A protein surface built largely from helices poses a mixed chemical problem: aromatic and aliphatic side chains lie among charged and polar ones, and a partner must cover the first kind without leaving the second stripped of water and unpaired. The target here is a DUF1904 domain-containing protein from candidate-phyla bacteria, and the binder is a 113-residue nanobody. All structures and binding effects described are computed, and none is measured.

Target sequence: MPTVNLYFVQQKNSKELQFFVPKLKEFLAEKLTCGDVKLTTKEISVRFIQVSGGEMIGRVELEITAHSFSERVQKQDEICREVMAYIKENLPSVGDVKVWLKLCELGHSW

Starting nanobody: DVQLQASGGGSVQAGGSLRLSCVASQNLDKFVTLGWYRQVPGSQRERVALILPEFAHYAGSVEGRFTISRDNAKNSIYLQMNNLKPEDSAVYYCRAYDLTPYWGQGTQVTVSS

Backbone model:
């Protein structure tokens, strides 16, 4: 069950980002699917987090947390680059995007 | 699979207008973005315009002169090009992007002085 924290400072296009969320979930479901069972968009949580201060290295930063499967670990940098490219190719107005994929053991209540 | 058929190119004198059309084989609502790109020989393909349901983005060199639009009933996207300049001469490609980009075959636009 992946979760995404999407960090941004002030963004003039916040409605455009919100419109993009369902498509981002579809892309993540594709890239994070392992084995025979497809990950669905209902299993992916995306949260917008406005940053009031600090120094970010991107205009938008994604922190993706997901369960550590060997297929994901083997492609972890590739997945990050693909997510970054997907956002930049479809939302050019958001500027520089950085993506972290944090793979770990996850428990969940459902 | 997605097919895109671009049309509407041609030759025109500077200051003229053209309207490009691109017909998709599938409903446009499946795509994240729809767009027009152009390429001159020896250069990389460059973005001209992108459209989302409520937003359009343009390259600085065409802003105010070109307008992207869509017609969902016809599975079509358009590029209205006004006040054309010789530097607008290129092969124009439509693109539809869902999880991967799909490209049309291109249509030639030639603008003479």
């Amino acid at each position: 069950m992946p979760t995404v924290n999407l960090y941004f400072v002030q963004q003039k296009n916040s409605k455009e980002l919100q419109f993009f969320v369902p498509k981002l979930k579809e892309f993540l479901a594709e890239k994070l699917t392992c084995g025979d069972v497809k990950l669905t968009t209902k299993e992916i949580s995306v949260r917008f987090i406005q940053v009031s201060g600090g120094e970010m290295i991107g205009r938008v930063e994604l922190e993706i947390t997901a369960h550590s499967f060997s297929e994901r670990v083997q492609k972890q940098d590739e997945i990050c680059r693909e997510v970054m490219a997907y956002i930049k190719e479809n939302l050019p107005s958001v500027g520089d995007v950085k993506v972290w994929l944090k793979l770990c053991e996850l428990g969940h209540s459902w | 699979d997605v097919q895109l058929q671009a049309s509407g190119g041609g030759s025109v004198q500077a200051g003229g207008s053209l309207r490009l059309s691109c017909v998709a084989s599938q409903n446009l609502d499946k795509f994240v973005t729809l767009g027009w790109y152009r390429q001159v020989p020896g250069s990389q393909r460059e973005r001209v315009a992108l459209i989302l349901p409520e937003f359009a983005h343009y390259a600085g060199s065409v802003e105010g002169r070109f307008t992207i639009s869509r017609d969902n009933a016809k599975n079509s996207i358009y590029l209205q090009m006004n006040n054309l300049k010789p530097e607008d001469s290129a092969v124009y490609y439509c693109r539809a992007y869902d999880l991967t980009p799909y490209w049309g075959q291109g249509t030639q636009v030639t603008v003479s002085s």

Residues are numbered sequentially along each chain, without an antibody numbering scheme. Each trial mutates the parent, meaning the best nanobody so far, and is judged against it.

## Trial 1: T33S

The binder's Thr33, in CDR1, hydrogen-bonds to target Asn90 and rests against it. With T33S, the predicted interaction benefits. Ser33 keeps the hydrogen bond but gives up the packing, while binder Leu50 now meets Asn90. Losing a methyl group may let the surfaces settle around this amide. T33S is carried forward.

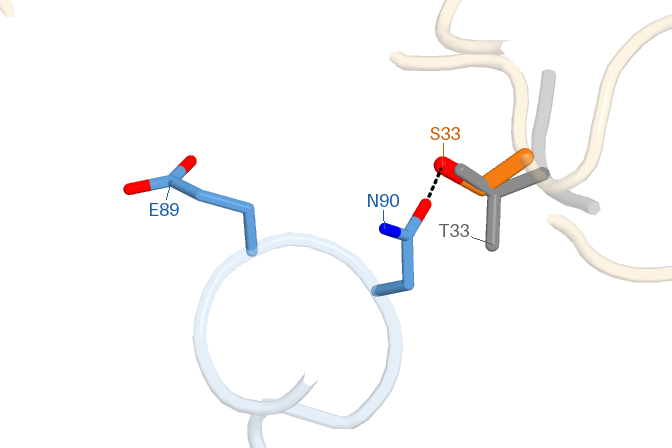
T33S beside target Glu89 and Asn90, with the old side chain in gray, the new one in orange and target residues in blue. Dashes in these pictures mark polar contacts in a single prediction; the text follows the consensus of the predictions, so the two can differ.

## Trial 2: R95S

Arg95, in the binder's CDR3, forms a salt bridge with target Glu89 and a hydrogen bond to its backbone. The R95S variant's computed affinity decreases sharply, and no reliable bound arrangement emerges. Serine is neutral and probably too short to replace either interaction. The parent stands.

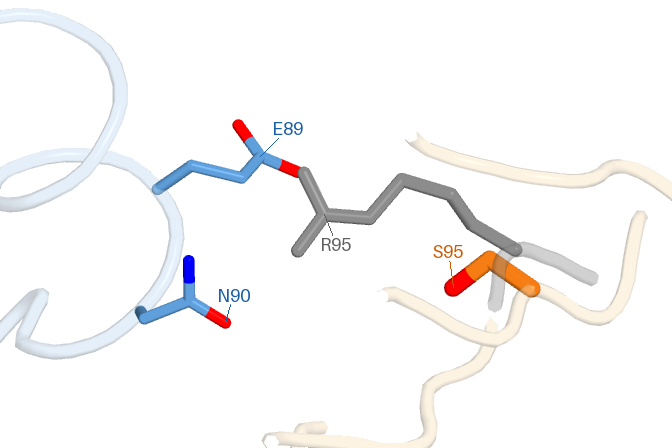
R95S with target Glu89 and Asn90.

## Trial 3: F55P and R95Q

F55P replaces a CDR2 ring lying against target Glu16, Phe19 and Leu91, while R95Q replaces the partner of target Glu89. The variant is predicted to engage the target far less strongly than the parent does, and it cannot be placed with confidence. Glutamine lacks the charge, and proline removes the aromatic surface while constraining the loop. Either could be responsible, and neither is kept.

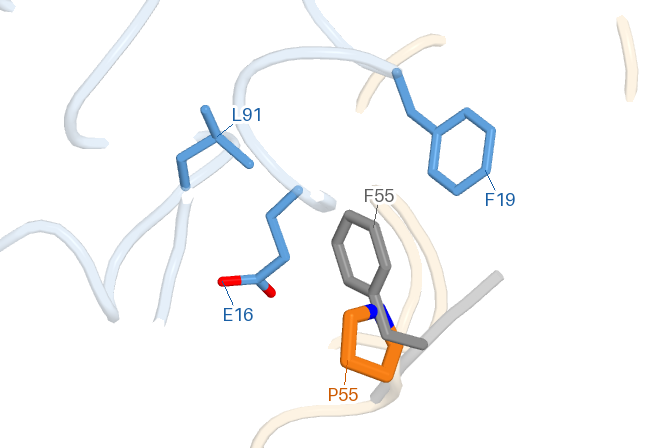
F55P, with the variant laid onto the parent's pose, near target Glu16, Phe19 and Leu91.

## Trial 4: V32A

Val32, in CDR1, touches target Phe20, Lys23, Tyr86 and Asn90. Against the parent, the V32A variant wins on predicted affinity. Ala32 no longer reaches Phe20, but backbone hydrogen bonds appear from binder Asp29 and Lys30 to target Lys23, and from binder Ser33 to target Asn90. A smaller side chain seems to let the loop's main chain approach. V32A joins T33S in the parent.

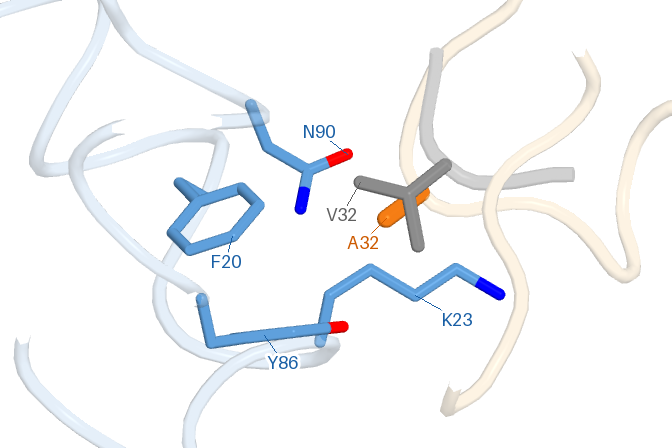
V32A among target Phe20, Lys23, Tyr86 and Asn90.

## Trial 5: A32T and S33N

The binder's Ala32 sits against target Lys23, Tyr86 and Asn90, and its neighbor Ser33 bonds to Asn90 through both backbone and side chain. For the variant with A32T and S33N, the modelled strength of binding shrinks greatly. No dependable pose is found. Both mutations add bulk and may crowd Asn90, though their effects cannot be separated. The pair is discarded.

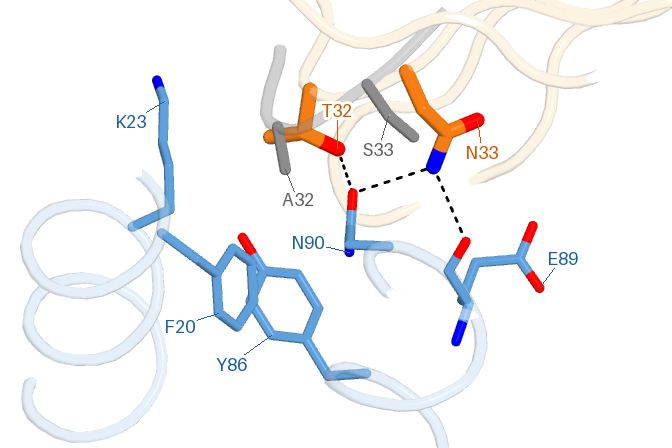
A32T and S33N with target Phe20, Lys23, Tyr86, Glu89 and Asn90.

## Trial 6: F55L

In the current parent, Phe55 leans on target Glu16 and Phe19. The computed interaction between the target and the F55L variant suffers. Leu55 retains only the Glu16 contact, suggesting that a branched aliphatic group covers this patch less well than a flat ring. Phe55 stays.

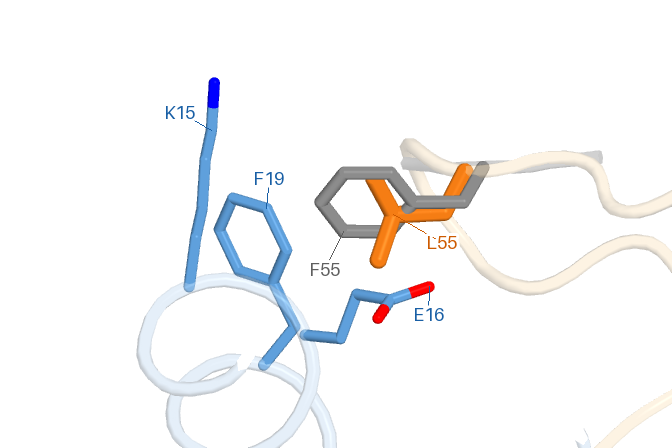
F55L beside target Lys15, Glu16 and Phe19.

## Trial 7: F55M

F55M exchanges the same ring, on target Glu16 and Phe19, for a flexible thioether. The variant's predicted affinity decreases. Met55 reaches both residues, so the contacts alone do not explain the loss. A rigid aromatic face may suit Phe19 better than a chain that must give up freedom to bind. The parent is unchanged.

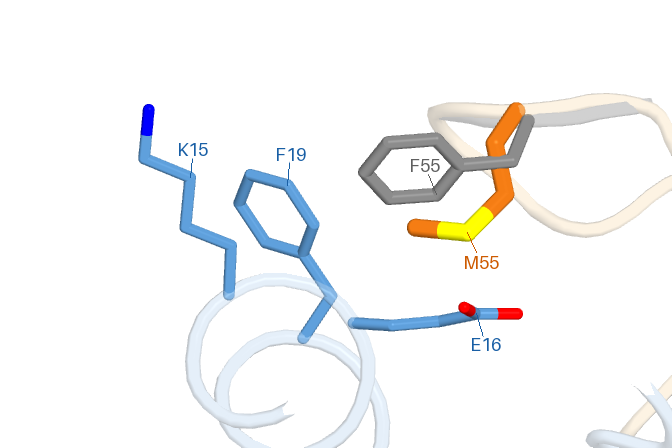
F55M beside target Lys15, Glu16 and Phe19.

## Trial 8: P53A

Pro53, in CDR2, makes no consistent contact with the target in this parent. The P53A variant is expected to engage the target more strongly than the parent does. Ala53 settles against target Phe19 as binder Glu54 leaves it, and binder Asp98 comes near the like charge of target Glu26. Freed from the proline ring, the loop may offer Phe19 a better nonpolar contact, outweighing any repulsion. P53A is carried forward.

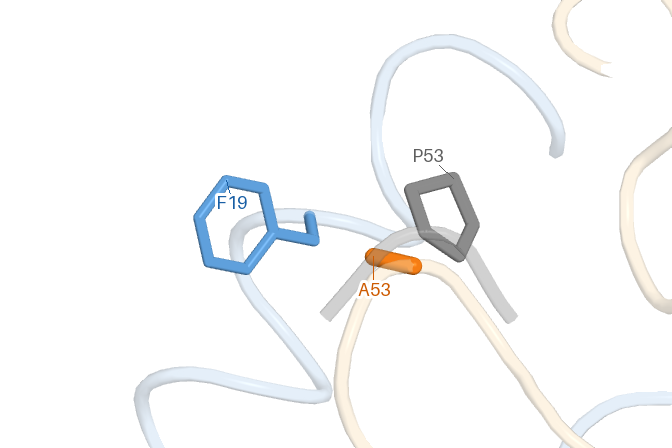
P53A next to target Phe19.

## Trial 9: S33R and Y97F

The binder's Ser33 hydrogen-bonds to target Asn90, and its CDR3 residue Tyr97 lies across target Tyr86, Glu89 and Asn90. Against the parent, the variant with S33R and Y97F loses heavily on computed affinity, and its placement becomes uncertain. Forcing arginine into the space of a serine is the likelier cause, but the missing tyrosine hydroxyl cannot be excluded. Both mutations are dropped.

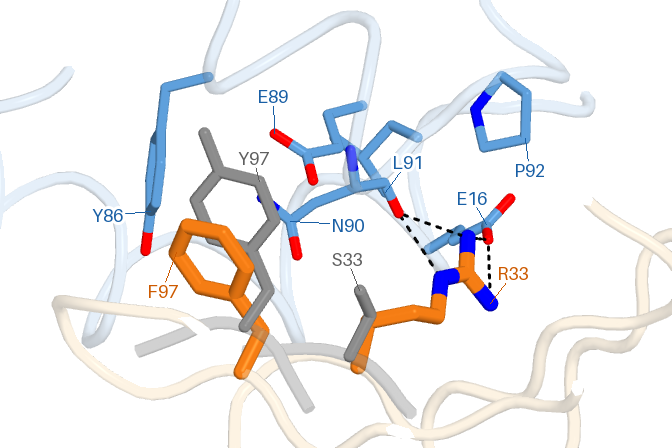
S33R and Y97F with target Glu16, Tyr86, Glu89, Asn90, Leu91 and Pro92.

## Trial 10: F31W

Phe31, in CDR1, only grazes target Lys23. For the F31W variant, the predicted strength of binding shrinks. Trp31 is just as peripheral. Binder Asp98 moves away from target Glu26 and gains a backbone hydrogen bond to target Tyr86, while binder Leu99 meets Glu26. These apparently helpful changes leave the loss unexplained. Phe31 is retained.

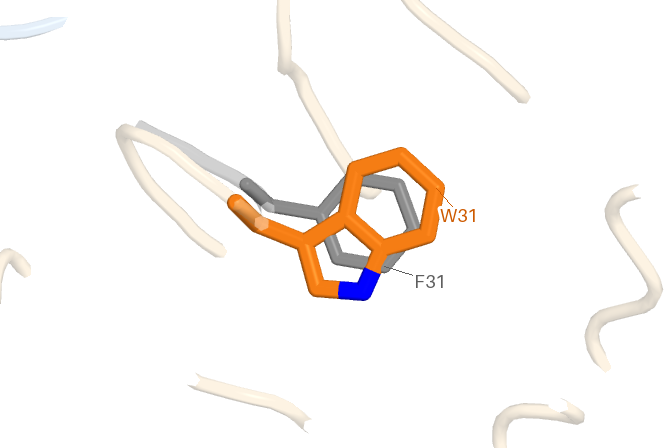
F31W, with no target residue near enough to be drawn.

## Trial 11: F31L and Y97L

Leucine replaces both Phe31, at the edge of target Lys23, and Tyr97, which covers target Tyr86, Glu89 and Asn90. With F31L and Y97L, the modelled interaction suffers. Each leucine keeps its predecessor's partners, but the surroundings shift. Binder Asp98 gains a salt bridge to Lys23 and a backbone hydrogen bond to Tyr86, and binder Leu52 reaches target Leu91.

Meanwhile the binder loses the bond from its Asp29 backbone to Lys23, the packing of its Ala32 on Asn90, and the bond from its Arg95 to the Glu89 backbone. These losses may outweigh the gains, though neither mutation can be singled out. The parent stands.

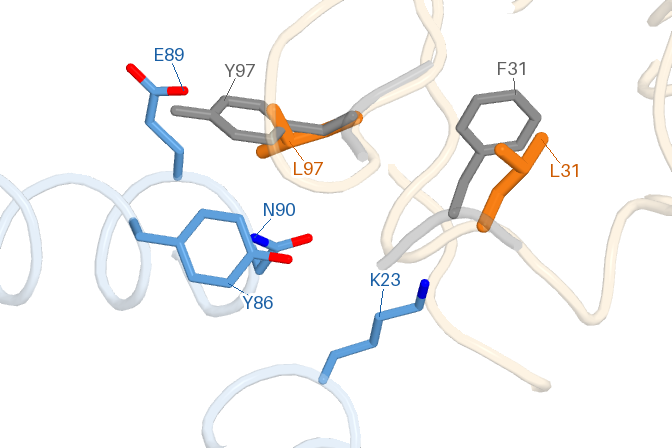
Y97L and F31L with target Lys23, Tyr86, Glu89 and Asn90.

## Trial 12: R95Y

R95Y puts a phenol in place of the arginine that grips the side chain and backbone of target Glu89. The variant's expected affinity decreases greatly. Tyr95 finds no lasting partner, and the binder's framework Arg47 leaves target Pro92 to bond with the Glu89 backbone. That substitute apparently cannot make up for the lost salt bridge. Arg95 stays.

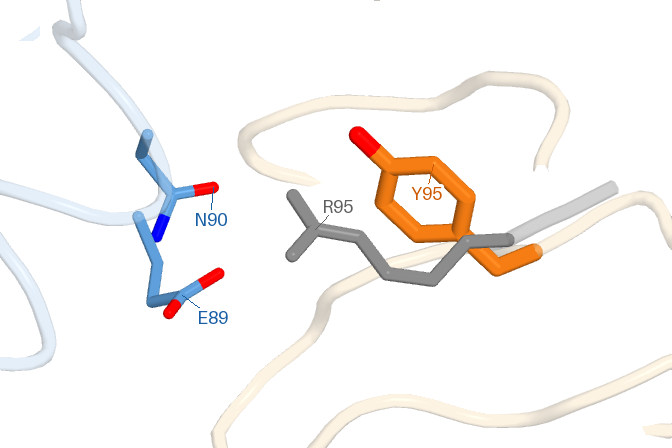
R95Y near target Glu89 and Asn90.

## Trial 13: L52I

Leu52, in CDR2, rests on target Phe20. The L52I variant is predicted to engage the target less strongly than the parent does. Ile52 touches target Phe19 and Asn90 instead. Moving the branch closer to the backbone preserves hydrophobicity but alters shape, and the lost reach to Phe20 may be the cost. The mutation is not kept.

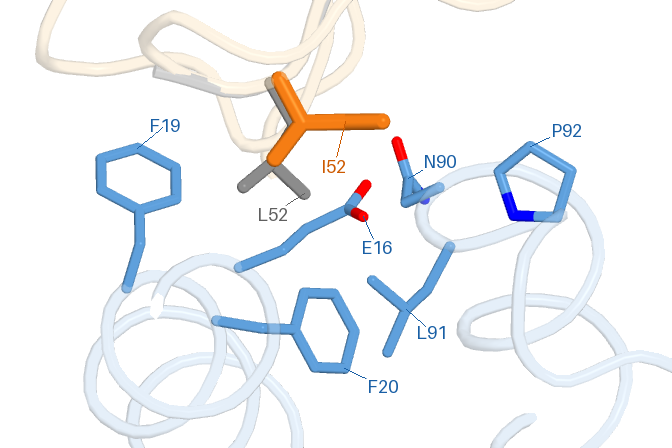
L52I among target Glu16, Phe19, Phe20, Asn90, Leu91 and Pro92.

## Trial 14: R95H

R95H offers an imidazole where the binder's arginine pairs with target Glu89. Against the parent, the variant loses on modelled affinity. His95 holds no stable contact, although binder Leu52 gains one with target Asn90. Histidine is shorter and mostly uncharged at neutral pH, which probably prevents it from taking over the ion pair. The parent is retained.

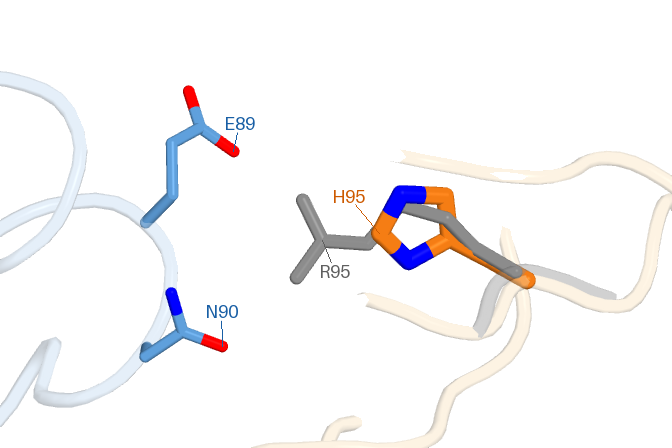
R95H near target Glu89 and Asn90.

## Trial 15: F55Y

The parent's Phe55 now spreads over target Asn13, Lys15, Glu16 and Phe19. For the F55Y variant, the computed strength of binding persists at about the same level. Tyr55 contacts only Lys15 and Glu16, so touching Phe19 cannot be the whole explanation at this position. Beside the results for leucine and methionine, this suggests that the aromatic ring itself matters. With no clear gain, Phe55 remains.

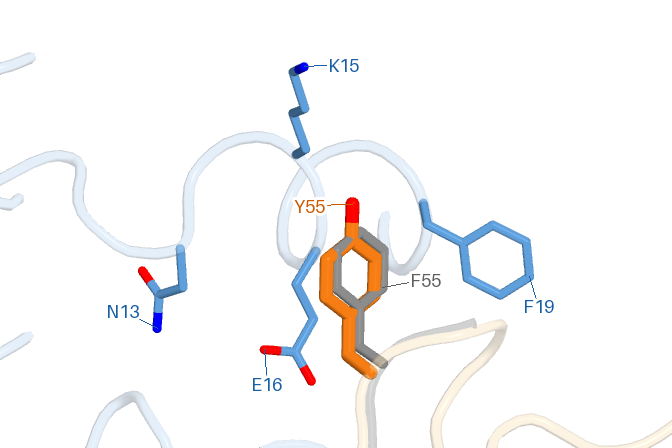
F55Y with target Asn13, Lys15, Glu16 and Phe19.

## Trial 16: L52M and D98L

The binder's Leu52 touches target Phe20, and its Asp98, in CDR3, lies near the negative charge of target Glu26. With L52M and D98L together, the predicted interaction benefits. Met52 spans target Glu16, Phe19 and Phe20, Leu98 just brushes target Tyr86, and binder Lys30 loses its backbone bond to target Lys23. Broader packing, relief of charge repulsion or both could account for the gain. Both mutations enter the parent.

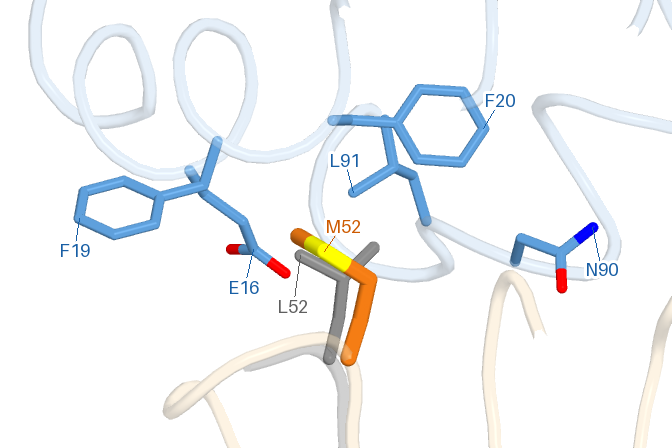
L52M among target Glu16, Phe19, Phe20, Asn90 and Leu91.

## Trial 17: A32D and L50F

Binder Ala32 nestles against target Lys23, Tyr86 and Asn90, while Leu50, in CDR2, touches target Pro92. With A32D and L50F, computed affinity decreases steeply. Asp32 hydrogen-bonds to Tyr86 but leaves Asn90, and Phe50 extends over target Glu89, Asn90 and Pro92. Binder Met52 trades target Phe19 for Lys23, which loses its bond to the backbone of binder Asp29. A partly buried carboxylate or a crowding ring could cost more than the new contacts return. Neither mutation is kept.

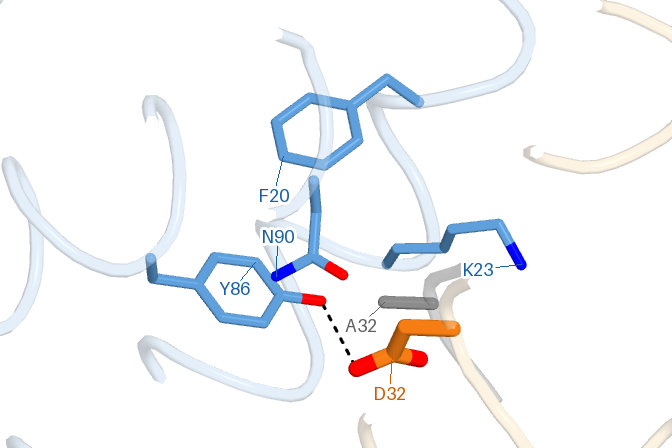
A32D with target Phe20, Lys23, Tyr86 and Asn90.

## Trial 18: S33D

Binder Ser33 both packs against target Asn90 and hydrogen-bonds to it. For the S33D variant, the predicted strength of binding shrinks drastically, and no trustworthy complex is obtained. Aspartate's carboxylate cannot donate a hydrogen bond as a hydroxyl can, and it may be repelled by nearby target Glu89. Ser33 stays.

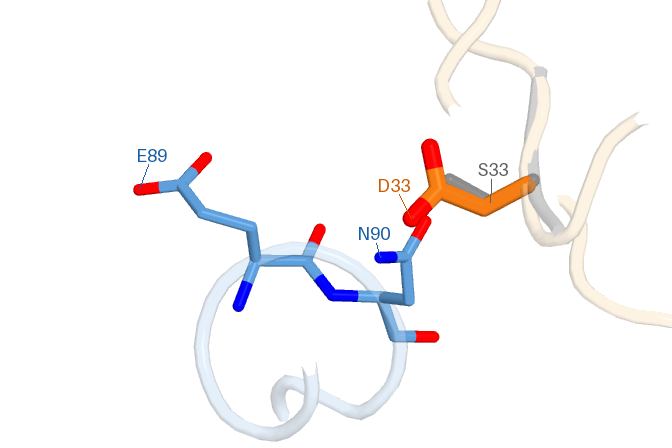
S33D, with the variant laid onto the parent's pose, near target Glu89 and Asn90.

## Trial 19: A32V

A32V restores the original residue where binder Ala32 meets target Lys23, Tyr86 and Asn90. The variant is expected to engage the target less strongly than the parent does. Val32 keeps those partners and regains target Phe20, yet the extra contact does not pay. As in trial 4, the smaller residue probably allows CDR1 a better fit. Ala32 is retained.

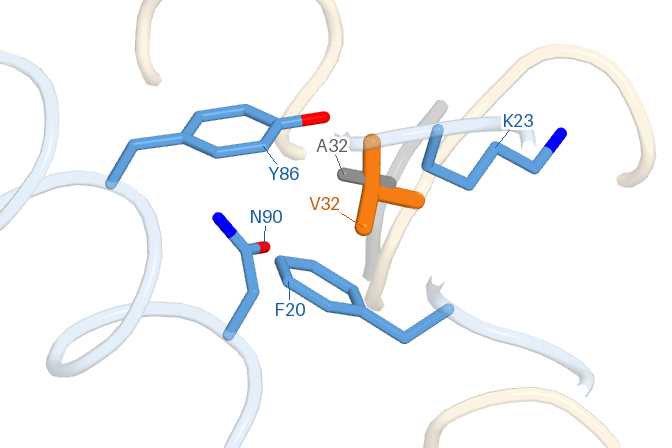
A32V among target Phe20, Lys23, Tyr86 and Asn90.

## What the target asks of a binder

The best design is the variant from trial 16, carrying V32A, T33S, L52M, P53A and D98L. Its predicted binding is far better than that of the starting nanobody, and its interface is modelled with confidence.

Final nanobody: DVQLQASGGGSVQAGGSLRLSCVASQNLDKFASLGWYRQVPGSQRERVALIMAEFAHYAGSVEGRFTISRDNAKNSIYLQMNNLKPEDSAVYYCRAYLLTPYWGQGTQVTVSS

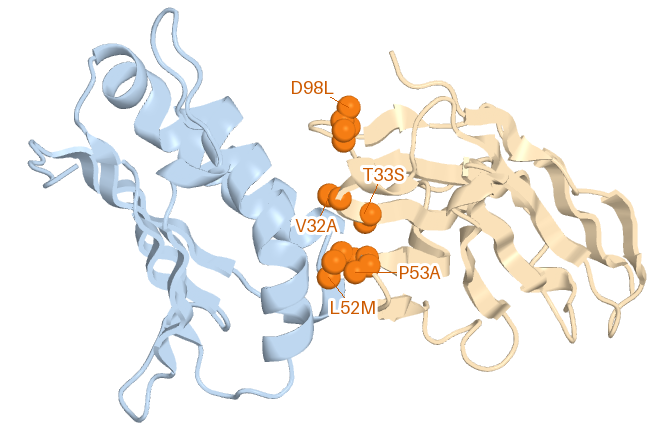
The final complex, with the target in pale blue, the binder in pale orange and the side chains that differ from the start as orange spheres.

The predictions favor a closely fitted polar center around target Glu89 and Asn90. Binder position 95 calls for the reach and positive charge of arginine, since serine, tyrosine and histidine each fall short. Position 33 does best with the small hydroxyl side chain of serine, and position 32 with alanine, which appears to leave room for backbone hydrogen bonds to target Lys23 and Asn90. Every variant with a larger or charged residue at either position fares worse, although several carry a second mutation.

Around that center, the predictions favor well-shaped nonpolar cover. The binder's CDR2 meets target Glu16, Phe19 and Phe20 with alanine at 53, phenylalanine or tyrosine at 55, and a side chain at 52 that reaches Phe20. Methionine at 52 and an uncharged leucine at 98 are supported only as a pair. Binder Tyr97 covers target Tyr86, Glu89 and Asn90 and is reasonable to keep, though it is never mutated alone. The same caution applies to binder Arg47, Leu50 and His57 around target Pro92, and to binder Leu99 on target Phe27 and Glu30.

The changes to avoid are removing the binder's Arg95, adding bulk or charge at 32 and 33, placing isoleucine at 52 or tryptophan at 31, and giving up the aromatic ring at 55.